Researcher: The target is an HTH crp-type domain-containing protein from Betaproteobacteria, possibly just one domain of it. Where does the nanobody sit?

Modeller: Mainly against the end of a helix and the neighbouring strand and loops. All structures and binding changes here are computed predictions, unconfirmed by measurement.

Researcher: Numbering runs sequentially along each chain, with no antibody scheme.

Target: MTDKLRTALVAMEEMALLPAPQRVARRLALMAEGYGQWTDAGRSRRVIALSQEELSLMLALSRQTINQILKDLQARGLLQVHRGEIEVCDLPALRAAGG

Starting nanobody: QVKLQQSGGGLVQPGGSLRLSCAASESVSNVEAMGWYRQAPGNQRELVATINSSGRTNYADSVKGRFTISRDNAKNTVYLQMNNLEPGDTAVYYCNLVVGKGLYDFPHYWGQGTQVTVSS

The predicted pose of the binder on its target:
């Protein structure tokens, strides 16, 4: 009993203290799993209709911080940023980055 | 420290082809991804293509179907085959290497840049 409660509390504390890049990846992976599936031109495509301003508000991070994190994730091949949307290119890897 | 040496590029007519190469100076462990970016005068550097450690590729919409990124792991080299070039492809092209050093530590290394000019 006590060990299960301690484990849960530690997990909650870790989630509250997660680095900004992890928080962004986690949020995007969750959104892609729930709403982002789409087939376009015969290819599977996971697209989130989300602006960087909206993401900034959701996570209480500056737009500059969001932009930098998204550029890094894009360079890693996990996603691609488009106007008003974010395409998830590697959902398993994005989920892993989110912890 | 990893150094990236680019080659290829030059002047070509519309409809032509070029192949860019980028070689790492030494074998690099924990390569997260490699990619190509380009920058035209007065513009910000933009993504062209990426290839990750599993071989998954991604392309900017403007180059899909015309450009192909590939990697030769034995030579620590990434390539960009550019076909059916258009004047809008004129830019300085930079290769990018992303290394995984830690859980949230992904340093980037950049090549020196090579000019591609598409002009009739």
């Amino acid at each position: 009993m006590t060990d299960k409660l301690r484990t849960a509390l530690v997990a909650m504390e870790e989630m509250a203290l997660l680095p900004a890049p992890q928080r962004v990846a986690r949020r995007l992976a969750l959104m892609a799993e729930g709403y982002g599936q789409w087939t376009d031109a015969g290819r599977s495509r996971r697209v989130i209709a989300l602006s960087q301003e909206e993401l900034s508000l959701m996570l209480a991070l500056s737009r500059q911080t969001i932009n930098q994190i998204l550029k890094d994730l894009q360079a890693r091949g996990l996603l691609q940023v488009h106007r008003g949307e974010i395409e998830v290119c590697d959902l398993p890897a994005l989920r892993a980055a989110g912890g | 420290q990893v150094k990236l040496q680019q080659s290829g590029g030059g002047l070509v007519q519309p409809g032509g082809s070029l192949r860019l190469s980028c070689a790492a100076s030494e074998s690099v462990s924990n390569v997260e991804a490699m990619g190509w970016y380009r920058q035209a005068p007065g513009n910000q550097r933009e993504l062209v293509a990426t290839i990750n450690s599993s071989g998954r590729t991604n392309y900017a919409d403007s180059v899909k179907g015309r450009f192909t990124i590939s990697r030769d792991n034995a030579k620590n080299t990434v390539y960009l085959q550019m076909n059916n070039l258009e004047p809008g492809d004129t830019a300085v092209y930079y290769c990018n290497l992303v290394v995984g050093k830690g859980l949230y530590d992904f340093p980037h290394y950049w090549g020196q840049g090579t000019q591609v000019t598409v002009s009739s």

Each candidate modifies the template, the best design so far. The binder's CDR2 Arg56 bonds with target Cys89 and Asp90, and its CDR3 Tyr104 contacts target Pro19 and Gln22. Would R56K/Y104D make the complex more or less stable?

Modeller: Far less stable, by prediction. No reliable binding arrangement emerges, and the replacements' effects cannot be separated.

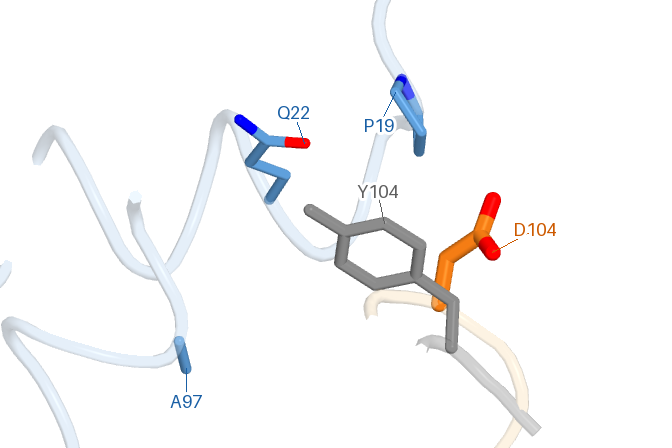
Y104D near target Pro19, Gln22 and Ala97, with the old side chain gray, the new orange and target residues blue. Dashes in these pictures mark polar contacts in a single prediction; only those that persist from model to model count as bonds in the text.

Researcher: In CDR2, Asn52 hydrogen-bonds to target Asp90, and Asn58 to target Gly77's backbone. What does N52D/N58L do to binding?

Modeller: It greatly weakens predicted binding and leaves the pose uncertain. The new aspartate may repel target Asp90, though the leucine could contribute.

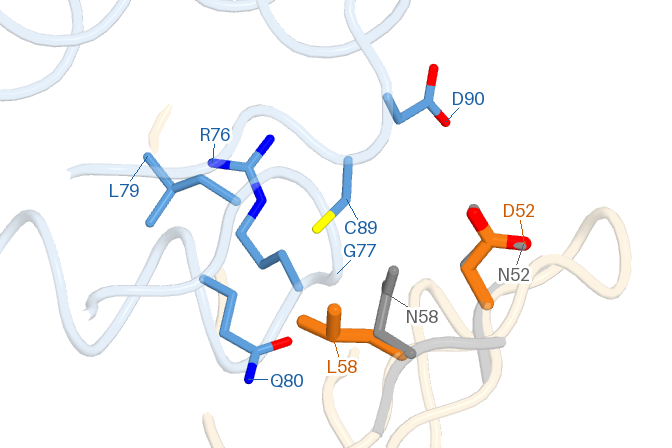
N52D/N58L on the template's pose, near target Gly77, Cys89 and Asp90.

Researcher: CDR3's Phe106 rests against target Arg76. Does N52D/F106Y gain or lose affinity?

Modeller: It loses predicted affinity heavily, with no dependable pose. The shared N52D again suggests charge repulsion, without isolating it.

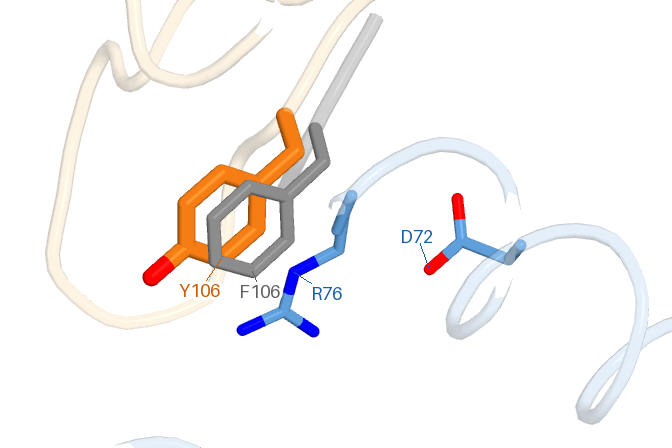
F106Y on the template's pose, near target Asp72 and Arg76.

Researcher: CDR1's Glu32 forms a salt bridge with target Arg76, while CDR3's Asn96 grazes target Ala75. After E32G/N96S, does the nanobody bind more or less avidly?

Modeller: Much less avidly, the prediction suggests. New contacts are unresolved, but glycine cannot keep the salt bridge, a plausible cause.

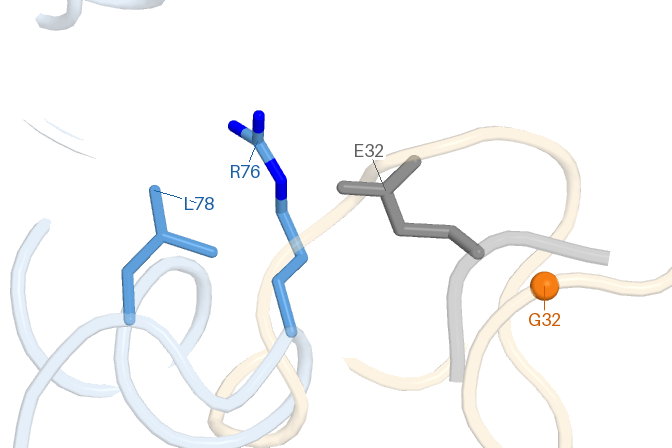
E32G on the template's pose, near target Arg76 and Leu78.

Researcher: Binder Asn58 meets target Gly77 and Cys89, and binder Phe106 meets target Arg76. Is N58Q/F106Y likely to gain or lose affinity?

Modeller: A loss is predicted. Glutamine may be too long for asparagine's backbone bond, but the pose is too uncertain to tell.

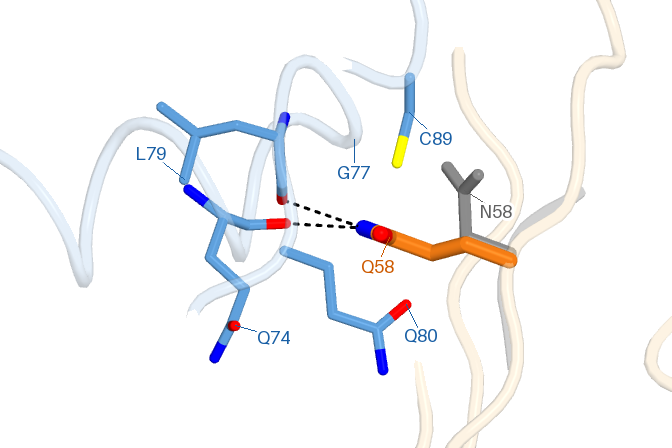
N58Q near target Gly77, Gln80 and Cys89.

Researcher: N58Q/Y104E pairs that glutamine with replacing the ring against target Pro19 and Gln22. Would the complex be more or less stable?

Modeller: Less stable, as modelled. With no trustworthy pose, the contacts cannot explain why. The starting design remains the template.

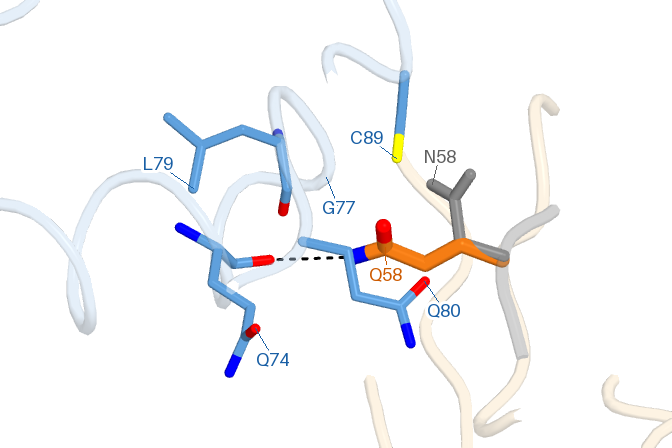
N58Q near target Gln74, Gly77 and Leu79.

Researcher: Neither Thr57 in CDR2 nor Leu103 in CDR3 touches the target consistently. What does T57I/L103R do?

Modeller: It strengthens predicted binding and becomes the template. Binder Arg103 hydrogen-bonds to target Ala96's backbone, and binder Asn52 to target Arg76's, while the isoleucine makes no lasting contact. Arginine's long reach and hydrogen-bond donors may suit the carbonyls at a helix end, though neither replacement is tested alone.

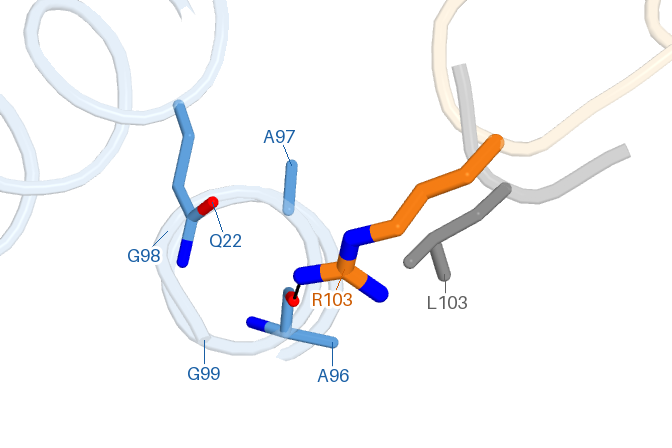
L103R near target Gln22, Ala96 and Ala97.

Researcher: CDR2's Thr50 lies against target Ala75, and binder Tyr104 hydrogen-bonds to target Gln22. Does T50S/Y104F gain or lose affinity?

Modeller: It loses a great deal of predicted affinity and cannot be placed reliably. A methyl and a hydroxyl disappear together, so the cause is unclear.

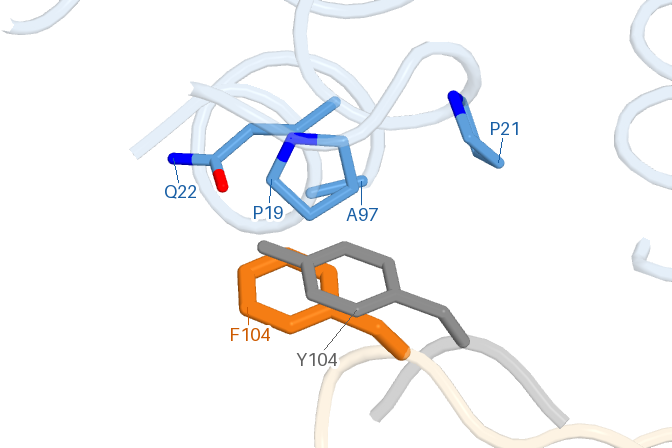
Y104F near target Pro19, Pro21 and Gln22.

Researcher: Binder Glu32 pairs with target Arg76. After E32Q alone, is binding more or less avid?

Modeller: Far less avid in the prediction, with no settled pose. Glutamine keeps the size but removes the charge, which points to the salt bridge as important.

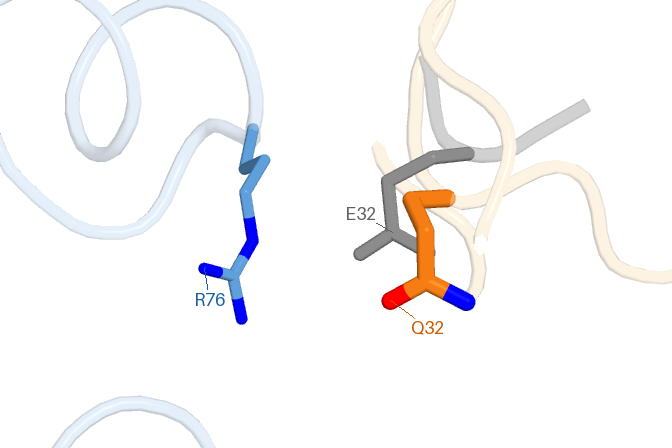
E32Q near target Arg76.

Researcher: Binder Asn96 brushes target Ala75, and binder Arg103 bonds to target Ala96. Is N96Y/R103E likely to gain or lose affinity?

Modeller: Likely neither; predicted affinity holds, and the template stays. The tyrosine contacts target Ala75 and bonds to its backbone, while the glutamate only skims target Gln22. Elsewhere, target Asp90 gains hydrogen bonds but loses its salt bridge. Gains and losses may cancel.

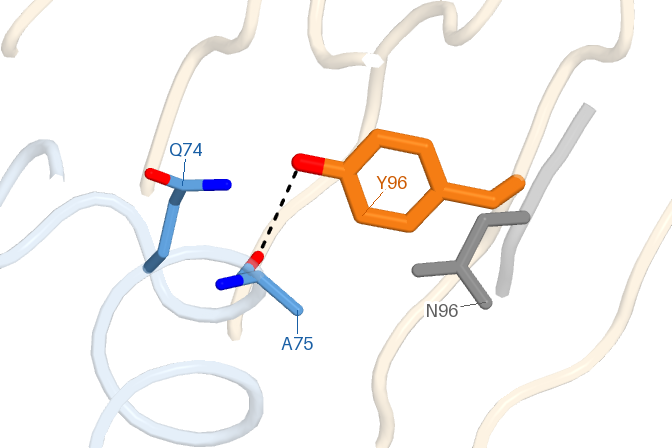
N96Y near target Gln74 and Ala75.

Researcher: E32D/N58A changes the partners of target Arg76 and Gly77. Would the complex be more or less stable?

Modeller: About equally stable, as computed, so neither replacement is kept. Binder Asp32 preserves the salt bridge, suggesting charge matters more than length. The alanine loses the bond to target Gly77, but binder Asn52 picks one up, perhaps compensating.

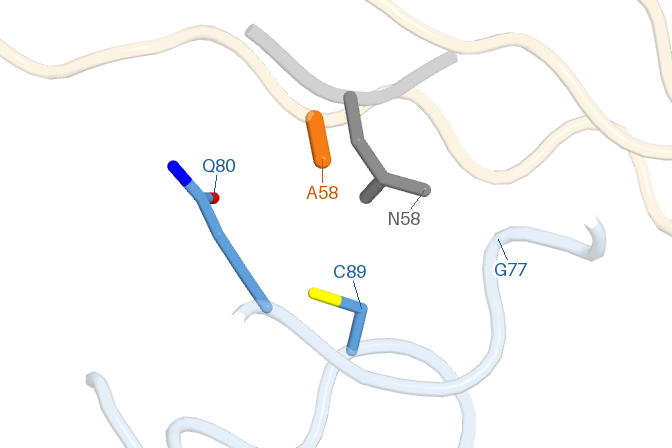
N58A near target Gly77, Gln80 and Cys89.

Researcher: Binder Asn52 and Arg103 bond to the target backbone at Arg76 and Ala96, respectively. What does N52R/R103L do?

Modeller: It sharply weakens predicted binding, leaving no credible pose. Arginine may crowd position 52, and leucine's side chain cannot hydrogen-bond; either could matter.

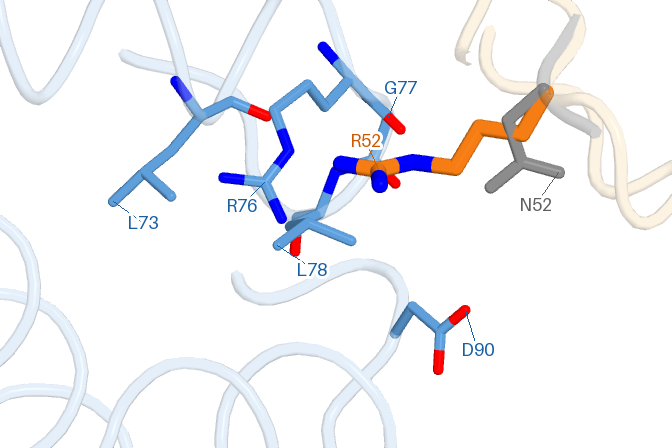
N52R on the template's pose, near target Arg76, Gly77 and Asp90.

Researcher: Binder Arg56 has a salt bridge to target Asp90 and a bond to target Cys89's backbone. Does R56F gain or lose affinity?

Modeller: It gains predicted affinity and is carried forward. The ring lies against target Arg43, Cys89 and Asp90. Binder Asn52 now bonds to target Gly77 and Asp90, while binder Asn58 releases that glycine. An aromatic face probably suits this patch better than a positive charge near target Arg43.

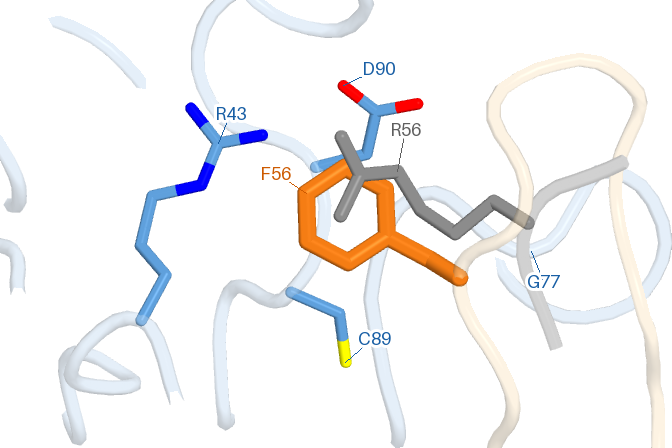
R56F near target Arg43, Cys89 and Asp90.

Researcher: CDR2's Tyr59 bonds through its backbone to target Gln80. After Y59K, does the nanobody bind more or less avidly?

Modeller: Less avidly, by prediction. That bond survives, and binder Asn58 adds one to target Leu79's backbone, so the contacts do not explain the loss.

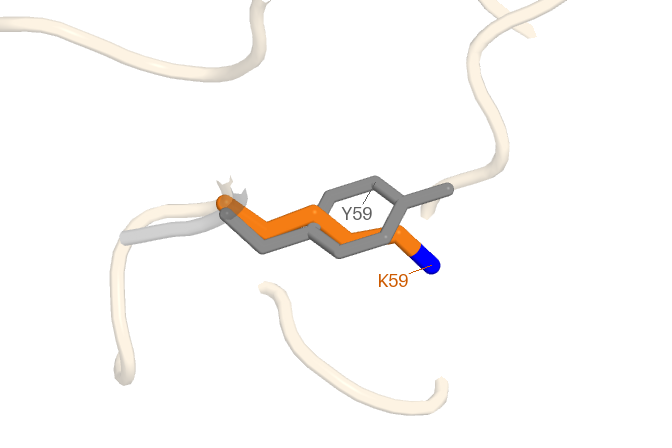
Y59K, with no target residue close enough to draw.

Researcher: CDR3's Gly100 has no persistent contact, while binder Tyr104 meets target Pro19 and Gln22. Is G100R/Y104D likely to gain or lose affinity?

Modeller: A gain is predicted, and this becomes the template. Neither new residue holds onto the target, so contacts offer no explanation. Y104D also appears in the much poorer R56K/Y104D candidate, so a pair's result cannot be assigned to each member.

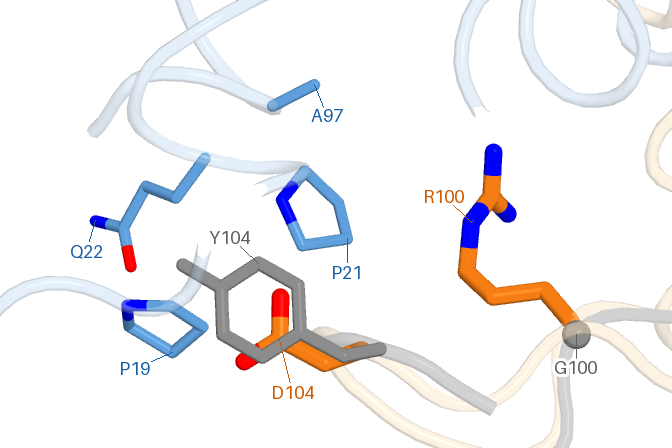
G100R/Y104D with target Pro19, Gln22 and Ala97.

Researcher: Binder Thr50 now only brushes target Gln74, Ala75 and Gly77, and binder Phe56 covers target Arg43, Cys89 and Asp90. Would T50N/F56W make the complex more or less stable?

Modeller: More stable, as modelled, and both are kept. The asparagine hydrogen-bonds to target Gln74's backbone, and the tryptophan lies against target Arg45, Cys89 and Asp90. The added bond, the broader ring or both may help.

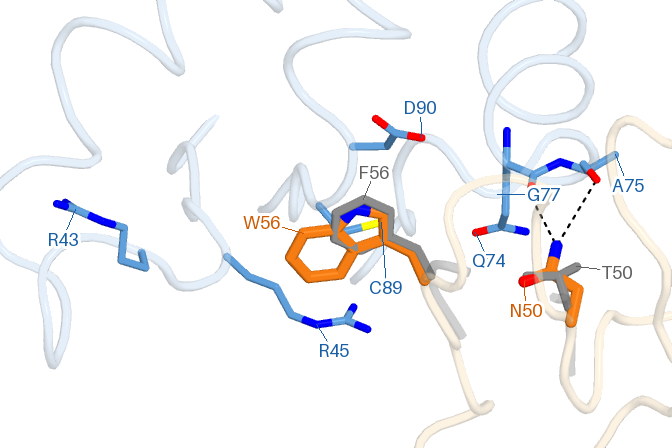
T50N/F56W near target Arg45, Gln74, Cys89 and Asp90.

Researcher: Binder Arg100 has no regular partner, while binder Arg103 now bonds to target Gln22 and the target backbone at Ala96 and Ala97. What does R100W/R103N do?

Modeller: It greatly weakens predicted binding, and the pose becomes uncertain. Asparagine may be too short for those bonds, though the pair also adds bulk and removes positive charge.

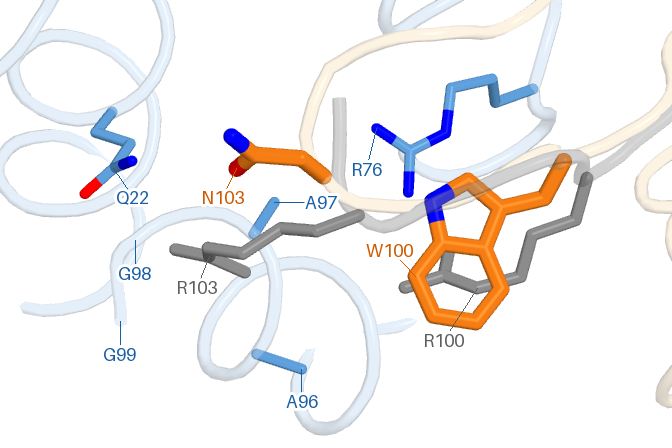
R100W/R103N on the template's pose, near target Gln22, Ala96 and Ala97.

Researcher: Which design is best overall?

Modeller: The one carrying T50N/R56W/T57I/G100R/L103R/Y104D. It has a confidently modelled interface and is predicted to bind far better than the start.

Its sequence: QVKLQQSGGGLVQPGGSLRLSCAASESVSNVEAMGWYRQAPGNQRELVANINSSGWINYADSVKGRFTISRDNAKNTVYLQMNNLEPGDTAVYYCNLVVRKGRDDFPHYWGQGTQVTVSS

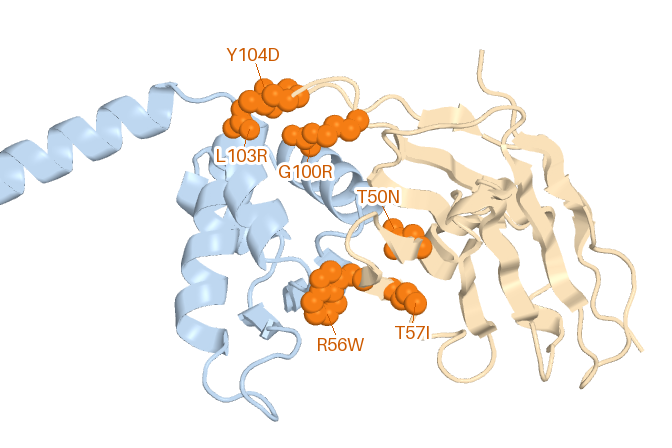
The final complex, with the target pale blue, the binder pale orange and side chains differing from the start as orange spheres.

Researcher: What does this target want from a binder?

Modeller: The predictions favor a negative charge at binder position 32 for target Arg76, which binder Ala33 and Phe106 also contact, and an aromatic ring at 56 against target Cys89 and Asp90. Single replacements support both.

With less certainty, since the evidence comes from pairs, they favor asparagines at binder positions 50 and 52, bonding to the target backbone at Gln74 and Gly77, and arginine at 103, reaching target Gln22, Ala96 and Ala97. Binder Asn52 and Ser54 also give target Asp90 neutral hydrogen-bond partners.

They argue against neutralizing binder position 32 or putting lysine at 59, and probably against either charge at 52. A visible contact need not be essential: the starting salt bridge at binder position 56 and the ring at 104 are both absent from the best predicted design.